Engineer: The target is a UspA-related universal stress protein from Halobacteria: MEIWTKQIIVPVDSSEQSTKALTYAVEEEPDAELTLIHAYGLDAHAGRGAVVQPTSEAIDASEEQAKEVLAAAQDVAVDAGHDGTIETVAEVGDPEKVITAHAEDVDAVYIGSHGRKGTARVLLGSVAEKVVRRAPVPVTVVK

The starting nanobody, numbered sequentially like the target, is: QVQLQESGGGLVQPGGSLRLSCAASGTIARIYSMGWYRQAPGKERELVASIFYGDIIFYAESVEGRFTISRDNVKNTLYLQMNSLKPEDTAMYYCRDFSRSSWGQGTQVTVSS

Folding the sequences together gives this model.
Amino acid sequence: MEIWTKQIIVPVDSSEQSTKALTYAVEEEPDAELTLIHAYGLDAHAGRGAVVQPTSEAIDASEEQAKEVLAAAQDVAVDAGHDGTIETVAEVGDPEKVITAHAEDVDAVYIGSHGRKGTARVLLGSVAEKVVRRAPVPVTVVK
Amino acid sequence: QVQLQESGGGLVQPGGSLRLSCAASGTIARIYSMGWYRQAPGKERELVASIFYGDIIFYAESVEGRFTISRDNVKNTLYLQMNSLKPEDTAMYYCRDFSRSSWGQGTQVTVSS
């Protein structure tokens, strides 16, 4: 008899809100297969230079920065008592598109109400709003 | 964990063609950001071609016009079509999943008469 294991995704960006969402997800689903996802850009030191073809060095630098975000998030999940598997995914692209695309492969999404660039001026950040509207699975927004 | 297995390398004469494949396993999730690297004896590993979410593709100048990267999202398989091969293309070719920072074990391509 095989036991079905729930698969969940938690977008992370080093913000307090993403950390709260991750902690909540672990508390609710401690045995789930957990995927931590971070969306980033390719030109880590220039920002606006992403319109040109990236070098191998630029790709490596951007990837290393994303790995730091994901490693910190993995530590949060472990410290919160996660018992299931943890996979980390760094993806180049617009956060809402990347999260929505990866959500097609999981059972649920847990997302913070705001991200790293979040503003207290609005009730729900633009990435979270778009994910709620577009994701093909249940989305829990954690405040 | 994702596991990557390359295949399709071999010995080919100059001007010939090979098609490399990289099959991903260990996840049911689609893999969007992948690439091919190569390392010739005594040289540093170098990026050959990459493909990212939204089919954004980049090529090293030395292979542009001769190599074509592609993928099959259903099979989670990355391809590299290598045409007009030159002795300078001789190297161990590695598949990389940028999303998970995973490497394959490599497949040898040797271009020699």

How does it sit?

Analyst: All three binding loops engage. Binder Y32, F52, Y53 and F58 lie against the target's surface, while R30, R96 and R100 pair with target E104, E63 and E87. Binder S99 bonds backbone to backbone with the target's strand at A90. Every structure and outcome here is computed, not measured.

Engineer: The first trial is I28N/F98Y/S99F. I28 grazes target Q7 and D105, F98 rests on target I59, and S99 hydrogen-bonds to target A90 and E91. What is the expected effect?

Analyst: Binding is expected to diminish sharply, and no reliable pose emerges. A ring at 99 may crowd the strand, but the swaps can't be separated.

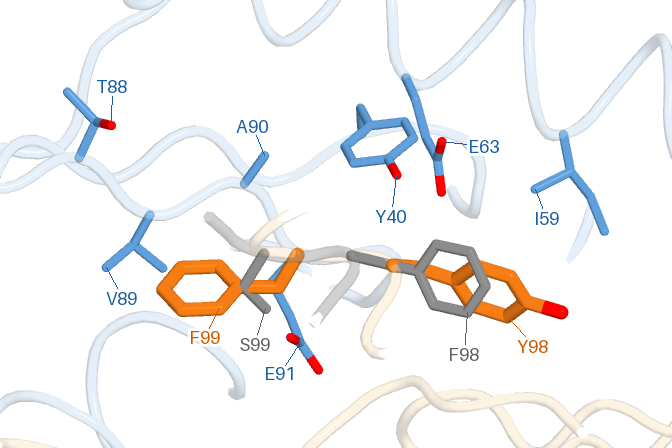
Binder S99F and F98Y near target I59, A90 and E91, with old side chains gray, new ones orange and target residues blue. Throughout, dashed lines are the polar contacts of just the one model drawn; a bond that most other predictions lack is treated as absent in the text.

Engineer: F52 covers target L42 and V92, S99 holds the strand, and S101 meets target E63 and K67. True or false: F52S/S99G/S101P strengthens binding.

Analyst: False; predicted binding gets far weaker, with no dependable placement. Lost hydrophobic cover or altered loop flexibility could be responsible.

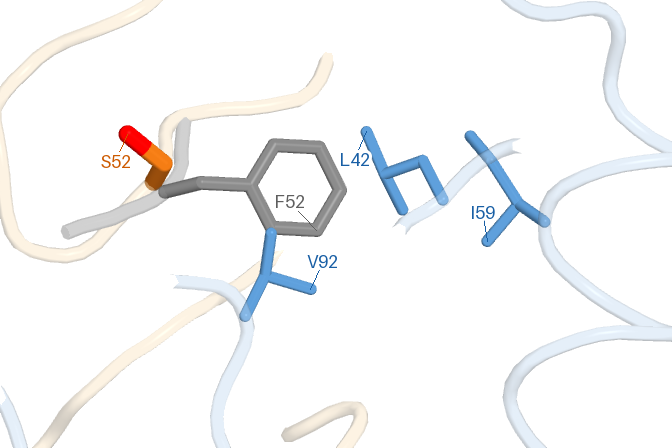
Binder F52S, overlaid on the earlier pose, near target L42, I59 and V92.

Engineer: F58 lies against target L42, Q53 and P54. Does F58W tighten or loosen the complex?

Analyst: Neither; the modelled complex is about as stable. Tryptophan reaches target S56 and I59 and hydrogen-bonds to the P54 backbone, but binder Y59 loses its bond to target Q53, perhaps offsetting that. The starting design remains the current lead.

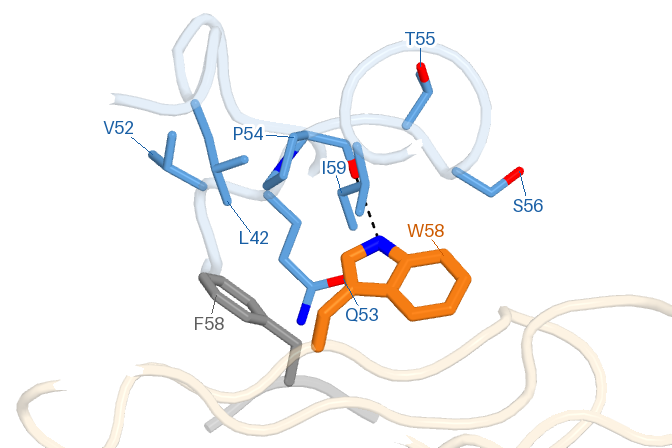
Binder F58W near target P54, S56 and I59.

Engineer: S33 hydrogen-bonds to target E91. How does S33N alter recognition?

Analyst: Predicted recognition worsens. Asparagine touches target V92 instead, and binder Y32 and Y53 lose some packing. The spot probably suits a smaller hydrogen-bond donor.

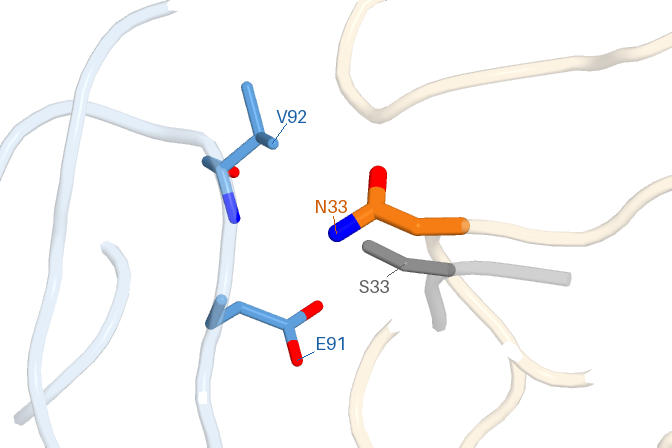
Binder S33N near target E91 and V92.

Engineer: Y53 sits on target K97, V98 and A101, Y59 makes a backbone bond to target Q53, and S101 meets target E63 and K67. Does Y53A/Y59W/S101T bind more tightly than the current lead?

Analyst: No, far less tightly by prediction, and its position is uncertain. Removing the ring at 53 is a plausible cause, though not an isolated one.

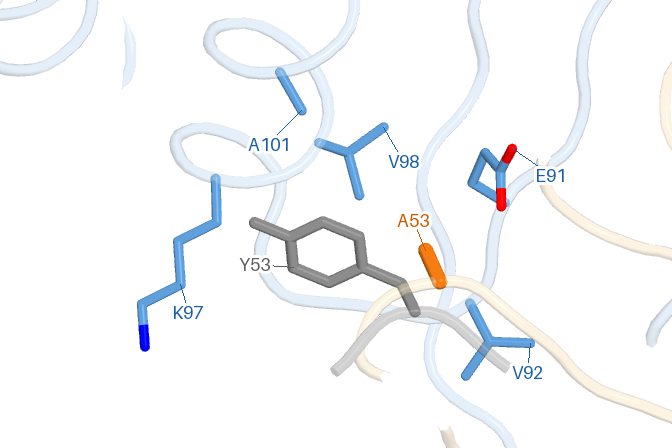
Binder Y53A near target K97, V98 and A101.

Engineer: What is expected from Y53F alone, at that same helical patch?

Analyst: It is expected to enhance binding and becomes the current lead. The ring keeps its partners and adds target E91, although binder Y59 and S101 lose contacts. Phenylalanine may suit this partly nonpolar surface because it has no hydroxyl to bury.

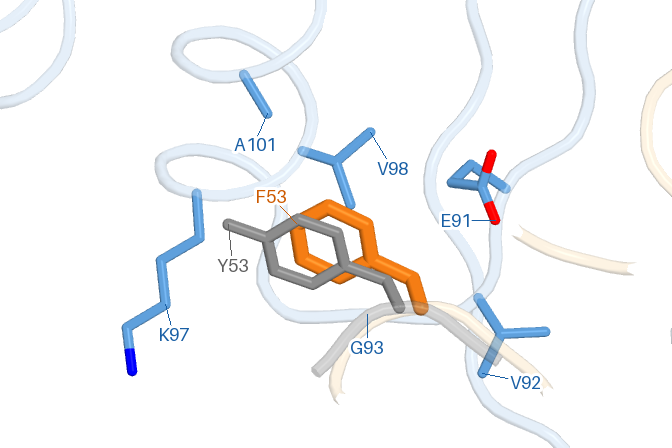
Binder Y53F near target E91, K97, V98 and A101.

Engineer: Y32 now rests on target A101 and H102. True or false: Y32R strengthens binding.

Analyst: False; predicted binding gets weaker. Arginine gains a salt bridge to target D105 and a bond to the target's A101 backbone, while binder R30 loses its backbone bond to D105. An aromatic face seems more useful here than a charge.

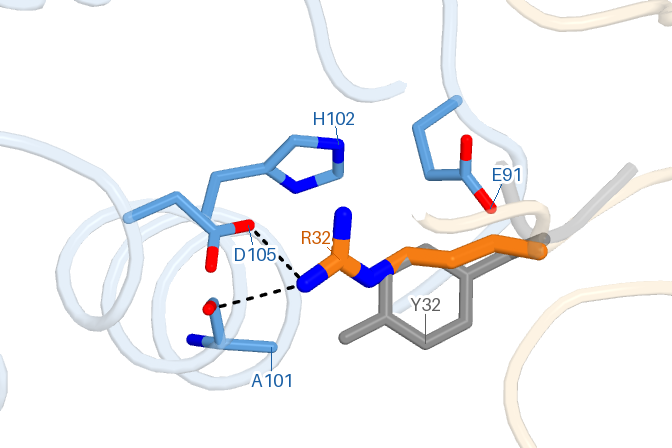
Binder Y32R near target A101, H102 and D105.

Engineer: In the current lead, F58 touches target P54. Does F58W tighten or loosen this complex?

Analyst: Neither; the modelled strength barely moves, so the swap isn't kept. Tryptophan again spreads over target S56 and I59 and bonds to the P54 backbone. More contact needn't mean a better design.

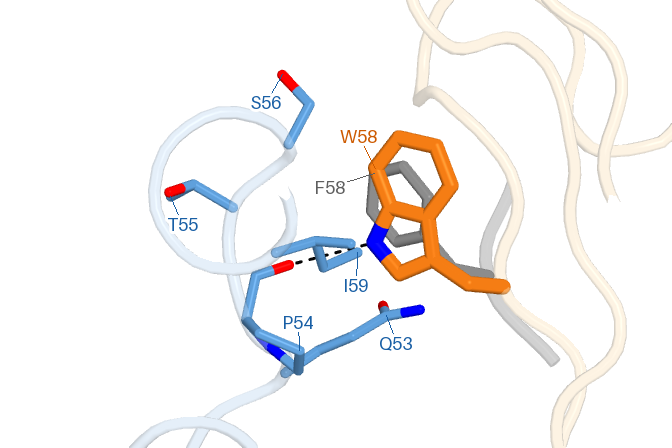
Binder F58W near target Q53, P54, S56 and I59.

Engineer: F53 covers target E91, K97, V98 and A101, S99 holds the strand, and S101 brushes target K67. How does F53Y/S99F/S101N alter recognition?

Analyst: Predicted recognition worsens greatly, leaving no trustworthy pose. The starting design docks with tyrosine at 53, so suspicion falls more on the other swaps, especially bulky F99.

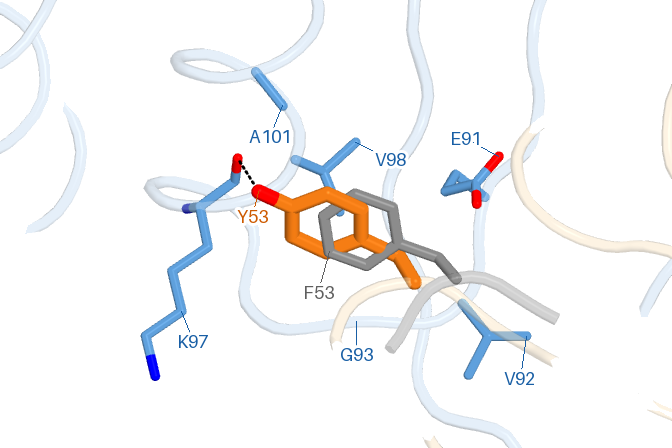
Binder F53Y near target E91, K97, V98 and A101.

Engineer: Y32 lies against target A101 and H102. Does Y32W bind more tightly than the current lead?

Analyst: No, about as tightly in the prediction, and tyrosine stays. Tryptophan touches the same residues, so either ring apparently serves.

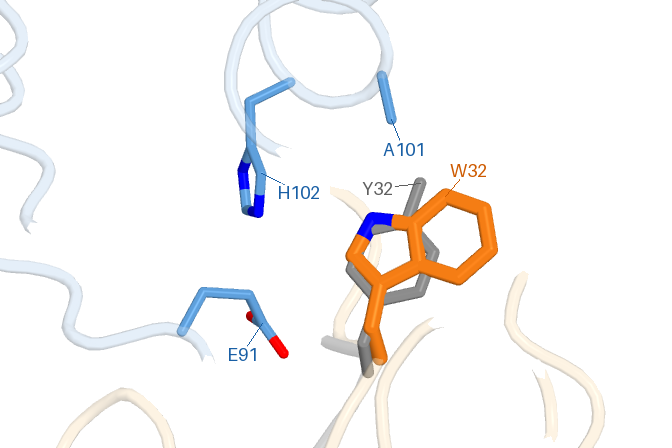
Binder Y32W near target A101 and H102.

Engineer: S101 only skims target K67. What is the expected effect of S101D?

Analyst: It is expected to enhance binding, and joins Y53F in the current lead. Aspartate forms a salt bridge with target K67, and binder Y32 gains a bond to the target's A101 backbone. Complementing the lysine's charge probably explains the gain.

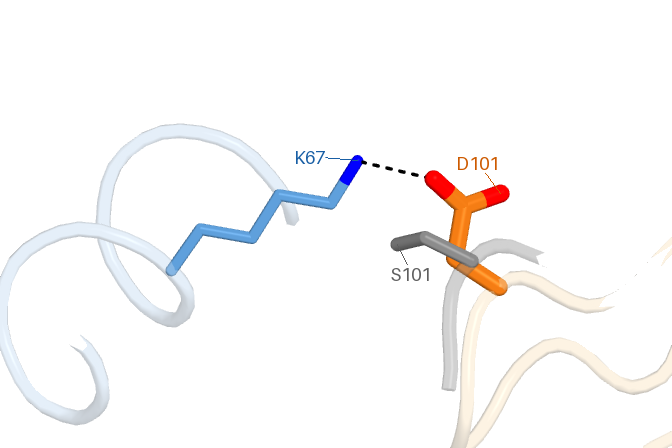
Binder S101D beside target K67.

Engineer: S33 still bonds to target E91. True or false: S33R strengthens binding.

Analyst: False; predicted binding gets far weaker, with no convincing pose. Arginine could pair with glutamate in principle, but the asparagine result also suggests there is little room.

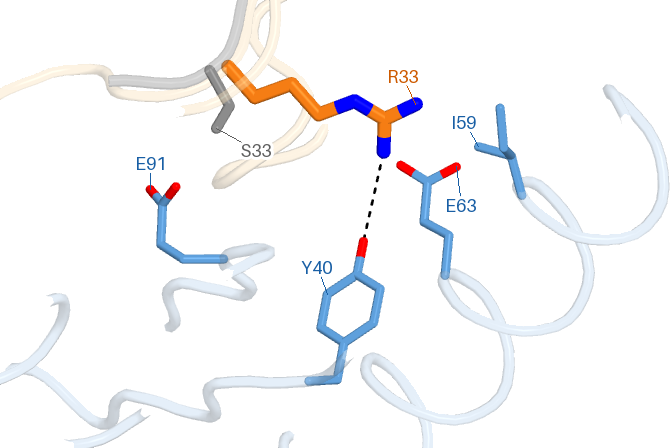
Binder S33R near target Y40, E63 and E91.

Engineer: R30 grazes target D105, S33 bonds to target E91, and S99 bonds to target A90 and E91. Does R30K/S33L/S99R tighten or loosen the complex?

Analyst: It loosens the modelled complex greatly, and the placement becomes unreliable. Enlarging both serines probably crowds the strand, though no single swap can be blamed.

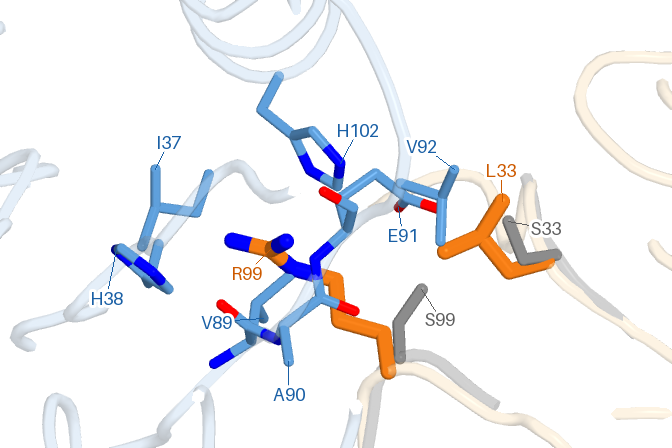
Binder S99R and S33L, overlaid on the earlier pose, near target A90, E91 and V92.

Engineer: I56 has no steady partner, F58 touches target V52, Q53 and P54, and S99 bonds to target A90 and E91. How does I56L/F58W/S99A alter recognition?

Analyst: Predicted recognition improves, and all three enter the current lead. L56 still lacks a steady contact, W58 adds target S56, I59 and the P54 backbone bond, and A99 keeps only its backbone pairing with target A90. The serine hydroxyl looks dispensable. F58W alone was neutral in earlier designs, so credit belongs to the combination.

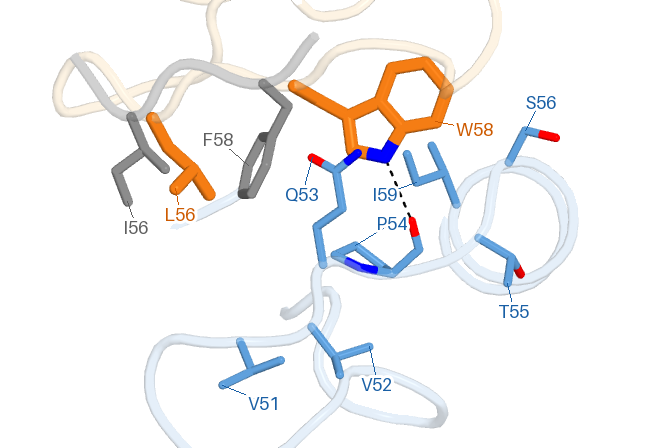
Binder F58W and I56L near target Q53, P54, S56 and I59.

Engineer: A29 rests on target D105, F98 brushes target E63 and A90, and D101 pairs with target K67. Does A29G/F98Y/D101P bind more tightly than the current lead?

Analyst: No, far less tightly by prediction. Y98 reaches target I59, but G29 hardly touches target D105, and proline forfeits the salt bridge. Binder Y32 and W58 also lose backbone partners. The missing charge pair likely contributes.

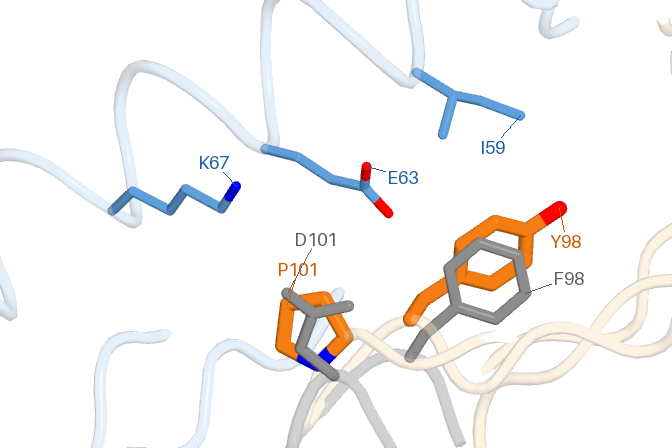
Binder F98Y and D101P near target I59, E63 and K67.

Engineer: W58 spans target Q53, P54, S56 and I59, A99 pairs with target A90, and D101 with target K67. What is expected from W58F/A99S/D101S?

Analyst: Binding is expected to diminish sharply. S99 regains its side-chain bonds, but F58 covers only target Q53 and P54, and S101 offers target K67 just a hydrogen bond. Broad packing and the salt bridge together seem to outweigh the restored serine bonds.

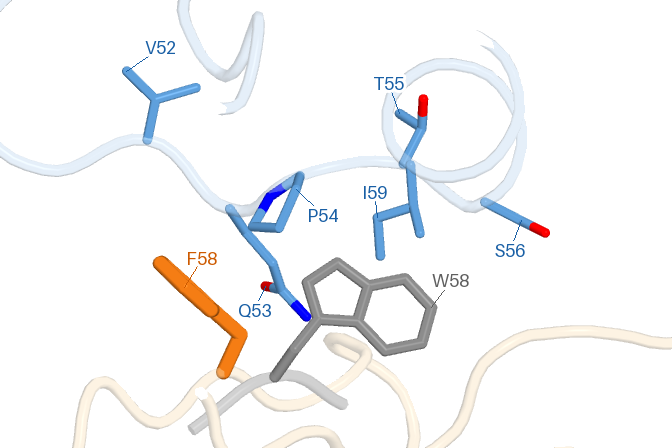
Binder W58F near target Q53, P54, S56 and I59.

Engineer: A99 has just its backbone bond with target A90. True or false: A99N strengthens binding.

Analyst: False; predicted binding gets weaker. Asparagine keeps that bond, adds others to target A90 and E91, and touches target V89. The contacts don't explain the decline; the extra bulk may fit poorly.

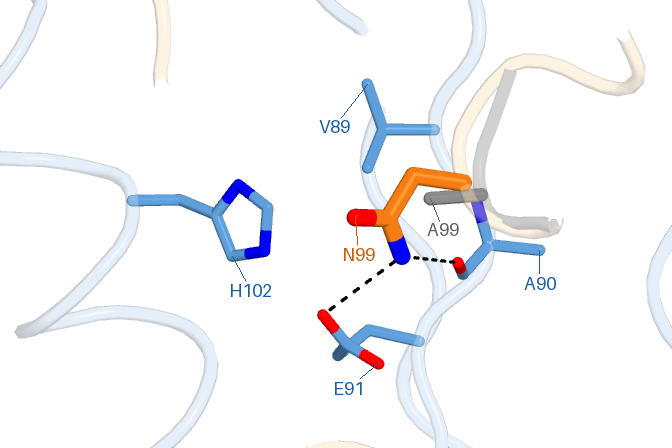
Binder A99N near target V89, A90 and E91.

Engineer: Which design is best overall?

Analyst: Y53F/I56L/F58W/S99A/S101D, which has a confidently modelled interface and is predicted to bind far better than the start: QVQLQESGGGLVQPGGSLRLSCAASGTIARIYSMGWYRQAPGKERELVASIFFGDLIWYAESVEGRFTISRDNVKNTLYLQMNSLKPEDTAMYYCRDFARDSWGQGTQVTVSS

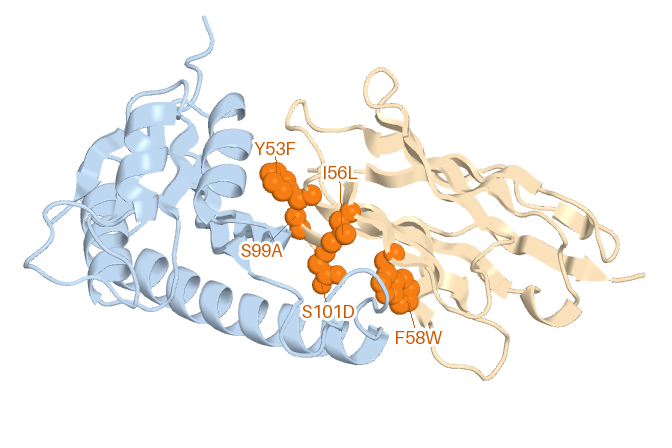
The final complex, with the target pale blue, the binder pale orange and side chains that differ from the start as orange spheres.

Engineer: What does this target want from a binder?

Analyst: The predictions favor small residues against the target's A90–E91 strand: serine at binder 33 to bond with E91, and alanine or serine at 99 for backbone pairing. Around them they favor rings: tyrosine or tryptophan at 32 on target A101 and H102, phenylalanine at 53 on target K97, V98 and A101, and, in combination with other swaps, tryptophan at 58 along target Q53 to I59. Binder F52 covers target L42, I59 and V92, though it is never swapped alone.

Aspartate at binder 101 is favored opposite target K67, while the retained R30, R96 and R100 pair with target E104, E63 and E87. The predictions argue against larger side chains at 33 or 99, arginine at 32, and giving up the negative charge at 101, even when a swap offers extra contacts.